# Fitting an antibody Fv to an ArsR-type protein

A leucine on a strand of the target, a bacterial HTH arsR-type domain-containing protein, forms a hydrophobic patch in a site rich in charged residues. The binder is an antibody Fv.

Target sequence: MTIEQLAASDEQRVRIFKALADPTRLQIIRTLKGSRTELNCGEIGERCEASKSNASYHFRTLREAGLILVRKEAQTKYIQLHYETFDTYLPGFLDSL

Starting design: VH: QVQLQQSGPRLVRPSQTLSLTCAISGDLSNLRYYYWSWIRQSPSRGLEWLGRTLLYYSDYNDYAVSVKSRITVNPDTSRNQFTLQLNSVTPEDTALYYCARMRLYNPYRSPLYFDYWGQGTLVTVSS VL: QSALTQPASVSGSPGQSITISCTGTSSDVGRLKYVNWYQQHPDKAPKVLLYEVNKRPSGVSSRFSGSKSGNTASLTISGLQAEDQADYHCSSTIRFLLYVFGGGTKLTVL

Here is the predicted structure of the unmutated complex.
């Protein structure tokens, strides 16, 4: 691994740790882990009783860290876990939640 | 089942941009659960993965280090297709180009392999 | 060269078993648990034979089996048949990179 590749990898790790350092975002991940399909924002809010006022901020933070996939269909956003990121950077983490 | 149909020019001059299109047909019900990749094959390098995209999600691209400075893979969700653009080509970019899909990793359901491939497009880079 | 090394060619007679190796050649190729094997006949796209070292997709003959020891994965073809004559490619992930293929092995059935 080159010095450039190592620096880029650490930048991604830091982004992931910052995204996980919040109880609401951890609960969003738990909610998505329990579902076998993507969920819309309303479904996540209903199942996750943490703060709803900052939902867009939390989803953006998780998305920018590569932890979730977000798509928009009409007026609705659908969200699922990006399991590959967890397996690559945090093996075993999802099982611990 | 899906079918991946490739199109694009087969001869490209050095320094130009190689552009290919992969159109998806057949069972379109679960396209959002796949990464869509470009892979090329040459006698000297064998199979070489170039990059991938998601169709319904923006800014979810990954590229091989060897081409990262020259490659763009673009989804076109409205036409159920995705494209390859490889800039500043040289004769070393002469290869048989494939598009292929792989299911999004899910440790409970999803094997990680390229299950459907396009028919291949031989692109020659020559003056 | 590829980070995965395969022999350039192997040969066998009908009915025999043959083995094709795939060895990681870089410290960056660290996760051989996602090794796949692809078969490619002339003028055809590759087709998956095995994934996750030793798992077979539906429709793949049990004559194809896989194993791993250390940094080397192996594809074994038992009961060799004429139609097994093809190119065989291994693939795996590279740490922090996505996919790499071996150089390929041409199997000749004598």
């Amino acid at each position: 691994m080159t010095i450039e590749q190592l620096a880029a990898s650490d930048e991604q790790r830091v982004r992931i740790f910052k995204a996980l350092a919040d109880p609401t975002r951890l609960q969003i991940i738990r909610t998505l882990k329990g579902s076998r399909t993507e969920l819309n924002c309303g479904e996540i809010g209903e199942r996750c009783e943490a703060s709803k006022s900052n939902a867009s901020y939390h989803f953006r933070t998780l998305r920018e860290a590569g932890l979730i996939l977000v798509r928009k269909e009409a007026q609705t956003k659908y969200i699922q876990l990006h399991y590959e990121t967890f397996d690559t950077y945090l093996p075993g983490f999802l099982d611990s939640l | 089942q899906v079918q991946l149909q490739q199109s694009g020019p087969r001869l490209v001059r050095p320094s130009q941009t190689l552009s290919l299109t992969c159109a998806i047909s057949g069972d379109l019900s679960n396209l959002r659960y796949y990464y869509w990749s470009w892979i090329r094959q040459s006698p000297s390098r064998g199979l070489e993965w170039l990059g991938r995209t998601l169709l319904y999600y923006s800014d979810y691209n990954d590229y091989a280090v060897s081409v990262k400075s020259r490659i763009t893979v673009n989804p076109d969700t409205s036409r159920n297709q995705f494209t390859l653009q490889l800039n500043s080509v040289t004769p070393e970019d002469t290869a048989l180009y494939y598009c292929a899909r792989m299911r999004l990793y899910n440790p409970y359901r999803s094997p990680l392999y390229f299950d459907y491939w396009g028919q291949g497009t031989l692109v020659t880079v020559s003056s | 060269q590829s980070a995965l090394t395969q022999p350039a060619s192997v040969s066998g007679s009908p009915g025999q078993s043959i083995t094709i190796s795939c060895t990681g050649t870089s410290s960056d190729v660290g996760r051989l648990k996602y090794v796949n094997w692809y078969q490619q006949h002339p003028d055809k796209a590759p087709k998956v034979l095995l994934y996750e070292v030793n798992k077979r997709p539906s429709g793949v003959s049990s004559r194809f089996s896989g194993s791993k020891s250390g940094n080397t994965a192996s594809l074994t073809i038992s009961g060799l048949q004429a139609e097994d004559q093809a190119d065989y490619h291994c693939s795996s992930t590279i740490r922090f990179l996505l996919y790499v293929f071996g150089g390929g092995t041409k199997l000749t059935v004598l």

Numbering runs sequentially along each chain, without an antibody scheme. Binder residues are marked heavy or light, and all others belong to the target. That leucine, L69, initially lies against heavy L54, heavy Y57, heavy Y60 and heavy L104.

All structures and outcomes are computed, with mutants judged by their predicted interfaces and never by experiment. Each mutant is made from and compared with the reference, the best design so far.

## 1. Heavy D59E + light L98H

What happens with heavy D59E + light L98H?

This mutant is expected to be a weaker binder than the start. The longer heavy E59 keeps the salt bridge to R63, but heavy S58 and heavy Y60 lose their hydrogen bonds to that arginine. Light H98 gives up a faint contact with E84, and light Y34 loses its hydrogen bond to D87. New contacts with E84 elsewhere apparently do not compensate.

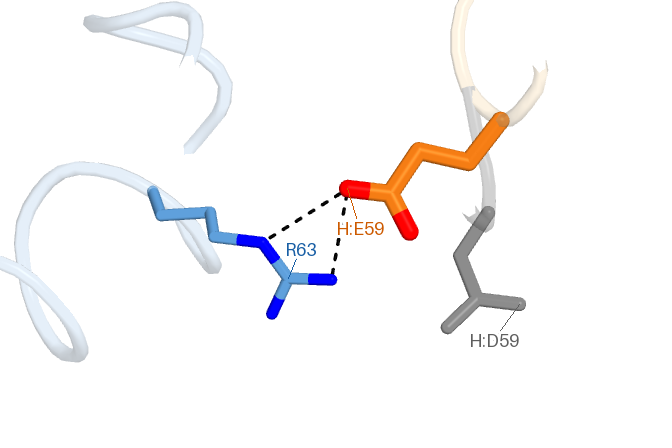
Heavy D59E beside R63, with the old side chain gray, the new one orange and the target residue blue. Throughout, dashed lines are the polar contacts of just the one model drawn; the discussion ignores those that don't recur across predictions.

## 2. Heavy L104Y + heavy Y105E + heavy R109E

How does CDR-H3 respond to heavy L104Y + heavy Y105E + heavy R109E?

A much weaker binder is expected. In the reference, heavy L104 rests on L69, heavy Y105 lies across Y83, E84 and D87, and heavy R109 hydrogen-bonds to the R36 backbone. The mutant cannot be placed reliably. A glutamate beside E84 and D87 may be repelled, though no mutation can be blamed individually.

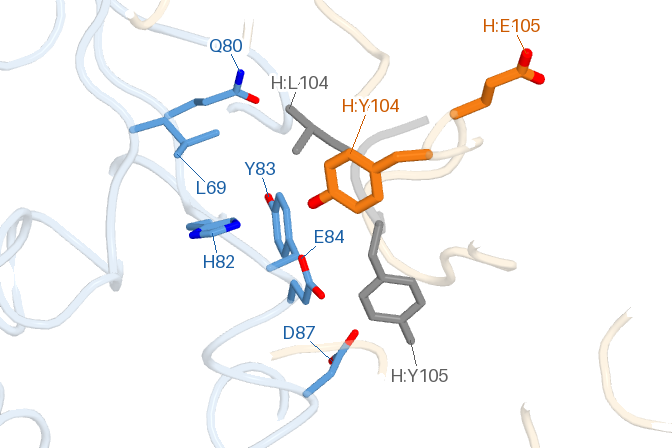
Heavy L104Y + heavy Y105E with target L69, Y83, E84 and D87.

## 3. Heavy Y35F + heavy Y105T + light L98F

What comes of heavy Y35F + heavy Y105T + light L98F?

Predicted binding is far weaker, and the binder's position becomes uncertain. Heavy F35 lacks the hydroxyl that bonded to H82, while heavy T105 has no ring to spread over Y83, E84 and D87. Either loss could matter. Light L98 had only grazed E84.

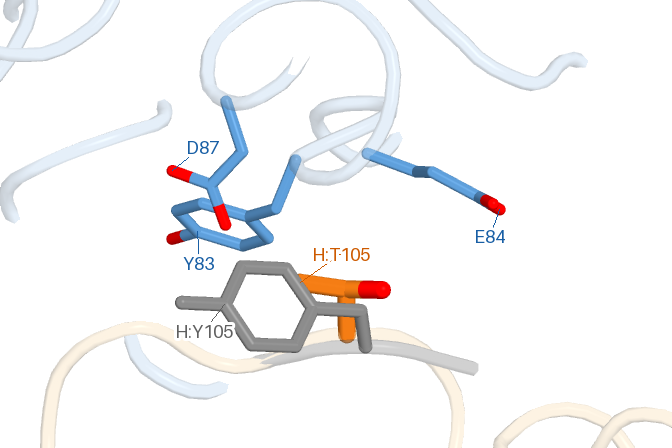
Heavy Y105T with target Y83, E84 and D87.

## 4. Heavy R52N + heavy Y56D

What do heavy R52N + heavy Y56D do in CDR-H2?

They are expected to make a much weaker binder. Neutral heavy N52 cannot reproduce the arginine's salt bridge to E84, and heavy D56 lacks the ring that leaned on R71. With no dependable model of the new complex, these remain plausible causes only.

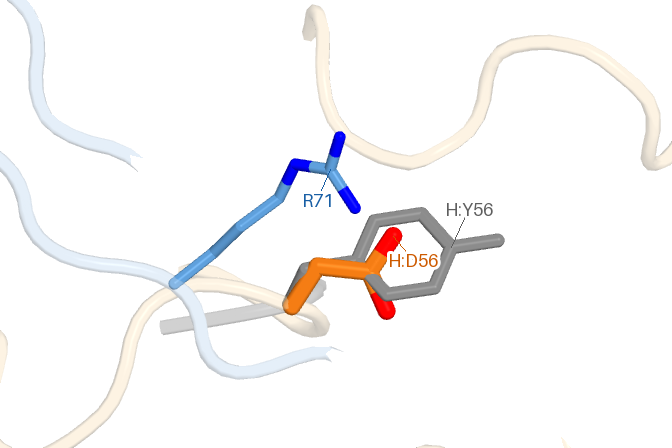
Heavy Y56D beside target R71.

## 5. Heavy N106E + light F96I + light L98F

How does heavy N106E + light F96I + light L98F compare?

It is expected to be a stronger binder and becomes the reference. Heavy E106 drops the asparagine's contact with Y83. Light I96 keeps S9 but lets go of M1 and Y89, and light F98 still only brushes E84. Meanwhile, the heavy S58 backbone trades its hydrogen bond to R63 for one to the V70 backbone. That pairing may help, but the contacts, mostly losses, do not clearly explain the gain.

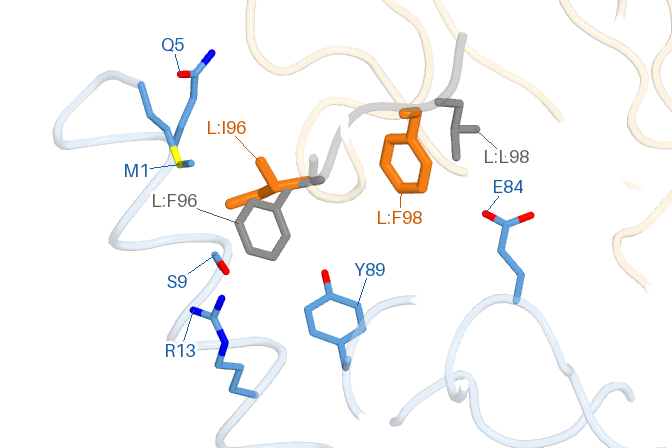
Light F96I + light L98F with target M1, S9, E84 and Y89.

## 6. Heavy Y35N

What is the effect of heavy Y35N alone?

The prediction is a weaker binder. Asparagine loses the tyrosine's hydrogen bond to H82, probably because it is too short to reach. The binder also shifts: heavy Y33 meets T37 and E38, while heavy S58 loses its backbone pairing with V70.

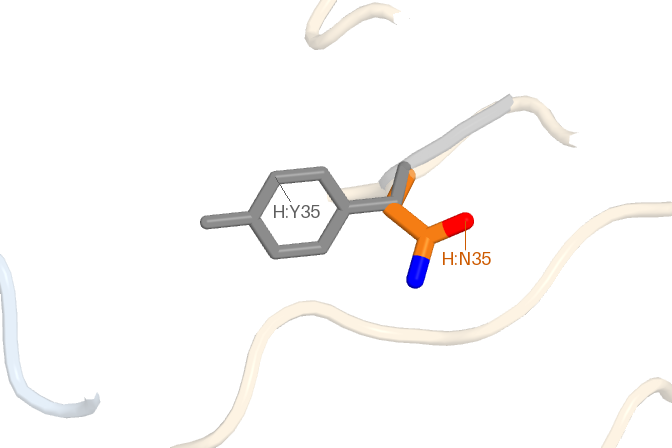
Heavy Y35N, with the old binder laid onto the new pose.

## 7. Heavy Y35W + heavy L54T + heavy Y105F

Where does heavy Y35W + heavy L54T + heavy Y105F lead?

This mutant is expected to bind far more weakly, and no trustworthy arrangement emerges. Bulky tryptophan replaces the hydrogen-bond partner of H82, a small polar threonine replaces a leucine against L69, and the ring over Y83, E84 and D87 loses its hydroxyl. Their effects cannot be separated.

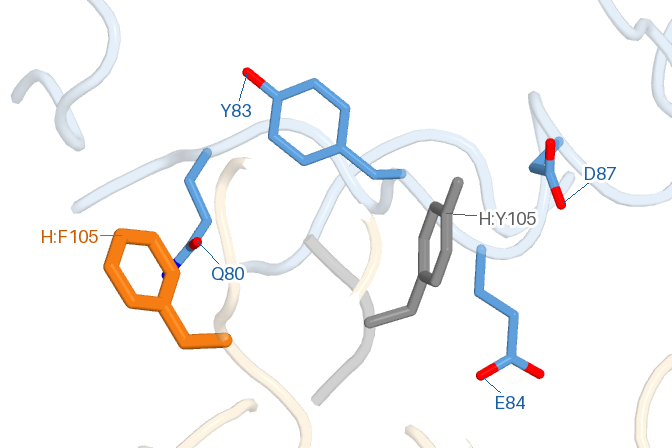
Heavy Y105F near target Q80, Y83, E84 and D87, with the mutant laid onto the earlier design's pose.

## 8. Heavy S58F

What does heavy S58F change?

A stronger binder is expected, and the mutation is carried forward. Like serine, phenylalanine pairs its backbone with that of V70, but it also settles against V70 and K77. Covering the valine and the lysine's hydrocarbon stem probably accounts for the gain.

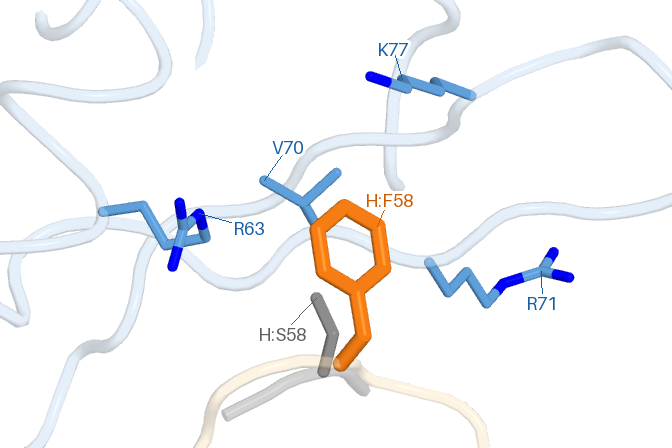
Heavy S58F with target R63, V70, R71 and K77.

## 9. Heavy F58E + light R95T

How does heavy F58E + light R95T fare?

The pair is expected to give a stronger binder, which takes over as the reference. Heavy E58 keeps the V70 backbone bond and exchanges ring packing for a salt bridge to K77. Light T95 retains little of the arginine's contact with T88 but removes a positive charge near R13. Heavy Y105 gains a hydrogen bond to D87, light I94 meets E84, and light I96 reaches T88. Better charge matching at either mutated site could be responsible.

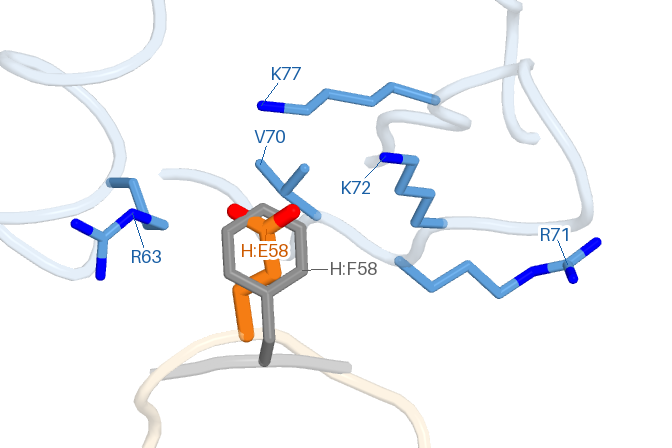
Heavy F58E with target R63, V70, R71, K72 and K77.

## 10. Heavy L104F

Does heavy L104F make a difference?

Predicted binding is about the same, so the reference stays. Phenylalanine sits against L69 as leucine did, suggesting that either hydrophobic side chain serves here.

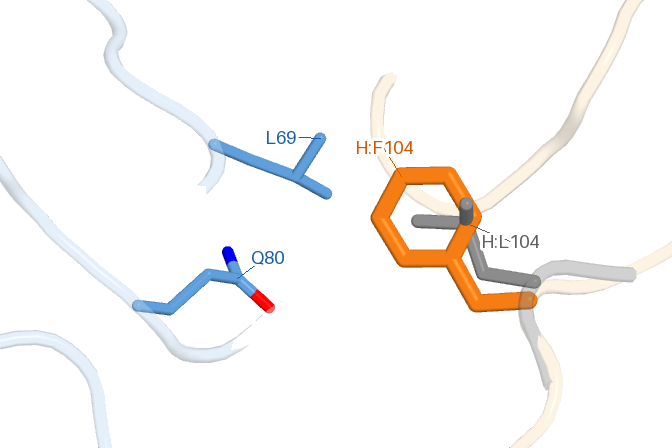
Heavy L104F with target L69 and Q80.

## 11. Heavy L31S + light I96N

What follows from heavy L31S + light I96N?

The result is expected to be a much weaker binder. Heavy position 31 has no lasting target contact before or after. Light I96 had nestled among M1, S9, T88 and Y89, whereas asparagine only skims M1. A polar amide probably suits that patch poorly, although an indirect effect of heavy L31S remains possible.

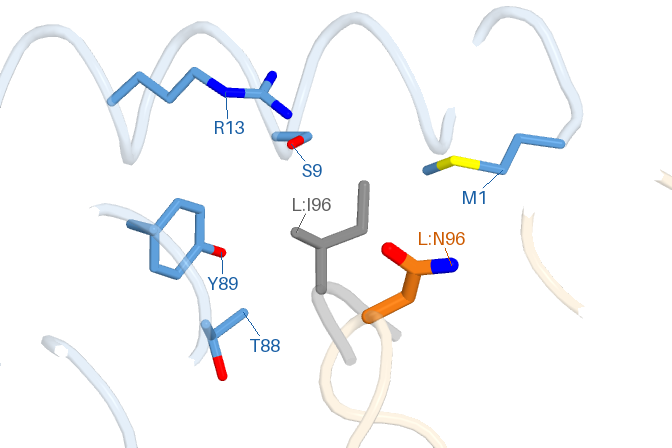
Light I96N with target M1, S9, R13, T88 and Y89.

## 12. Heavy R52I

How does the interface take heavy R52I?

Expected binding is weaker. Isoleucine forfeits the salt bridge to E84 and finds no other partner, and light I94 and light I96 lose some packing. New contacts, including a salt bridge from heavy E58 to R63, seem unable to replace the arginine's reach and charge.

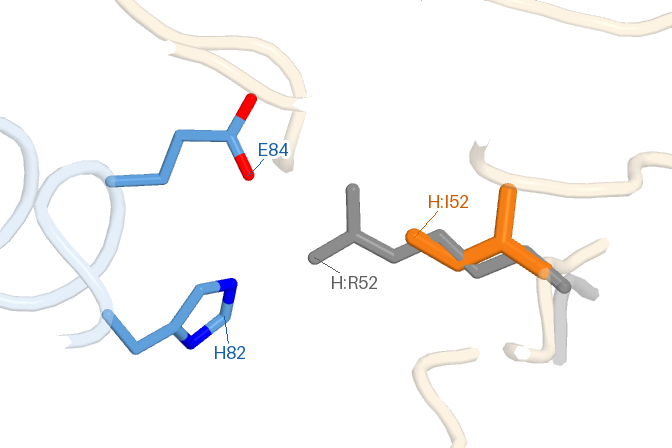
Heavy R52I with target H82 and E84.

## 13. Heavy Y57F + light D28S

What about heavy Y57F + light D28S?

This mutant is expected to bind about as well as the reference and is not kept. Heavy F57 still covers L69, V70 and R71, and touches Q80 in place of hydrogen-bonding to it. Light S28 makes fuller contact with M1 than the aspartate did. At heavy position 57, the ring appears to matter more than the hydroxyl.

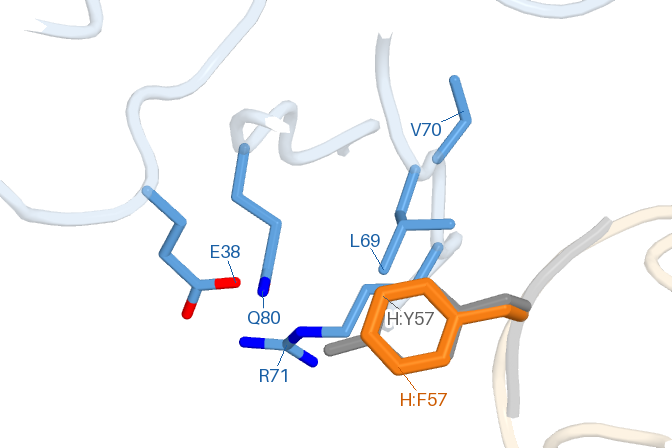
Heavy Y57F with target L69, V70, R71 and Q80.

## 14. Heavy L54F

What does heavy L54F bring?

It is expected to yield a weaker binder. Phenylalanine still contacts L69, and heavy Y35 even gains a hydrogen bond to E84, so the contacts leave the decline unexplained. The rigid ring may fit this space less comfortably.

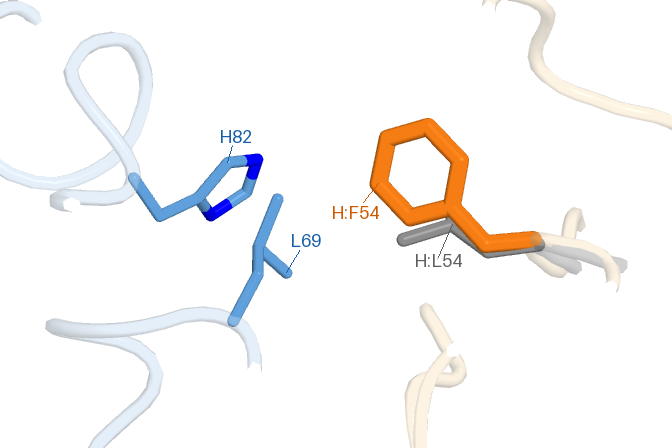
Heavy L54F with target L69 and H82.

## 15. Heavy E58T + light T95I + light I96P

How does heavy E58T + light T95I + light I96P turn out?

A weaker binder is predicted. Heavy T58 keeps the V70 backbone bond without the K77 salt bridge. Light position 95 moves from grazing T88 to resting on Y89, but light P96 gives up M1, S9 and T88 and hardly reaches Y89. That lost packing is a plausible cause, though it is not isolated.

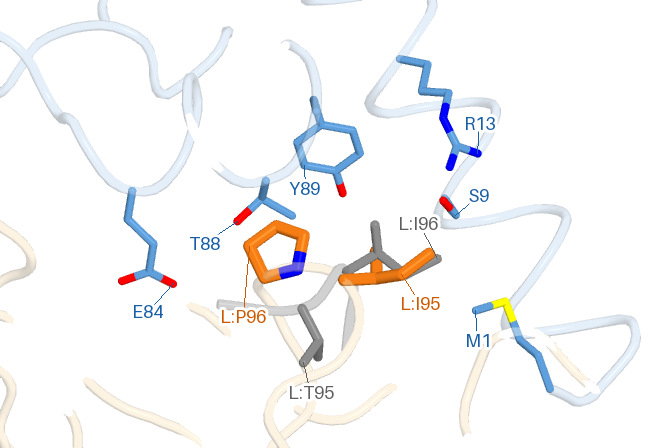
Light T95I + light I96P with target M1, S9, T88 and Y89.

## 16. Heavy E58S

What happens when heavy E58S restores the starting serine?

Little change in binding is expected, and the reference stands. The V70 backbone bond and K77 salt bridge give way to glancing contacts with R63 and V70, and heavy D59 loses its bridge to R63. The contacts do not explain why this costs so little. The glutamate seems dispensable, which hints that light R95T contributed to the gain in mutant 9.

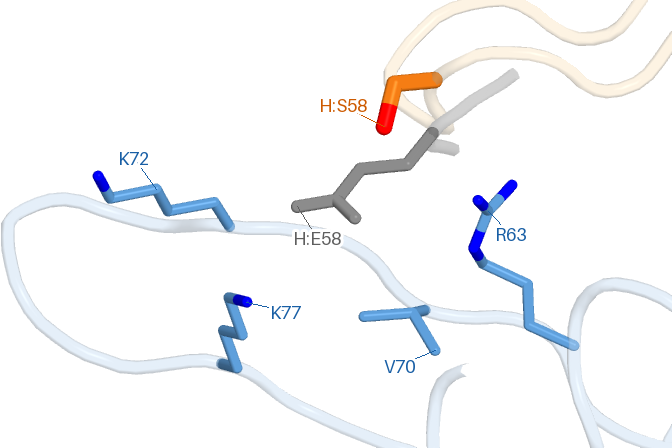
Heavy E58S with target R63, V70, K72 and K77.

## The resulting design

Mutant 9 is the best overall and is expected to be a much stronger binder than the start. It carries heavy S58E + heavy N106E + light R95T + light F96I + light L98F.

Final design: VH: QVQLQQSGPRLVRPSQTLSLTCAISGDLSNLRYYYWSWIRQSPSRGLEWLGRTLLYYEDYNDYAVSVKSRITVNPDTSRNQFTLQLNSVTPEDTALYYCARMRLYEPYRSPLYFDYWGQGTLVTVSS VL: QSALTQPASVSGSPGQSITISCTGTSSDVGRLKYVNWYQQHPDKAPKVLLYEVNKRPSGVSSRFSGSKSGNTASLTISGLQAEDQADYHCSSTITILFYVFGGGTKLTVL

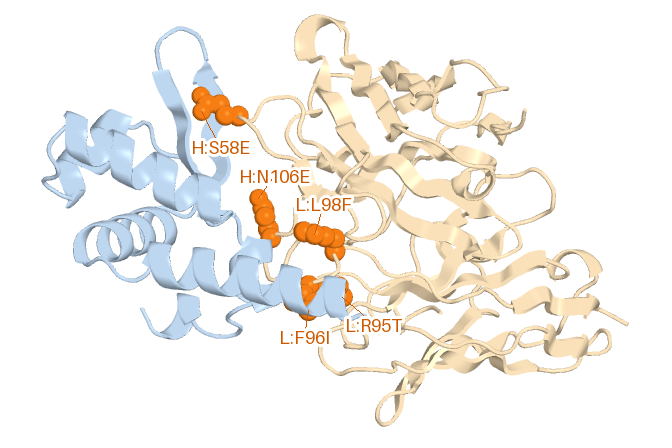
The whole final complex, with the target pale blue, the binder pale orange and side chains that differ from the start as orange spheres.

## What does this target want from a binder?

The predictions favor hydrophobic cover for L69: leucine at heavy 54, an aromatic ring at heavy 57, and leucine or phenylalanine at heavy 104. Alongside it, single mutations support tyrosine at heavy 35 for H82 and arginine at heavy 52 for E84.

Less directly, combined mutations point to tyrosine at heavy 105 across Y83, E84 and D87, a hydrophobic residue such as isoleucine at light 96 against M1, S9 and Y89, and an uncharged light 95 near R13. Heavy 58 is more permissive: phenylalanine improved on serine, while glutamate and serine were comparable in a later background.

The predictions argue against shortening heavy 35, removing the charge at heavy 52 or placing phenylalanine at heavy 54. More tentatively, they disfavor replacing heavy Y105 or putting asparagine or proline at light 96.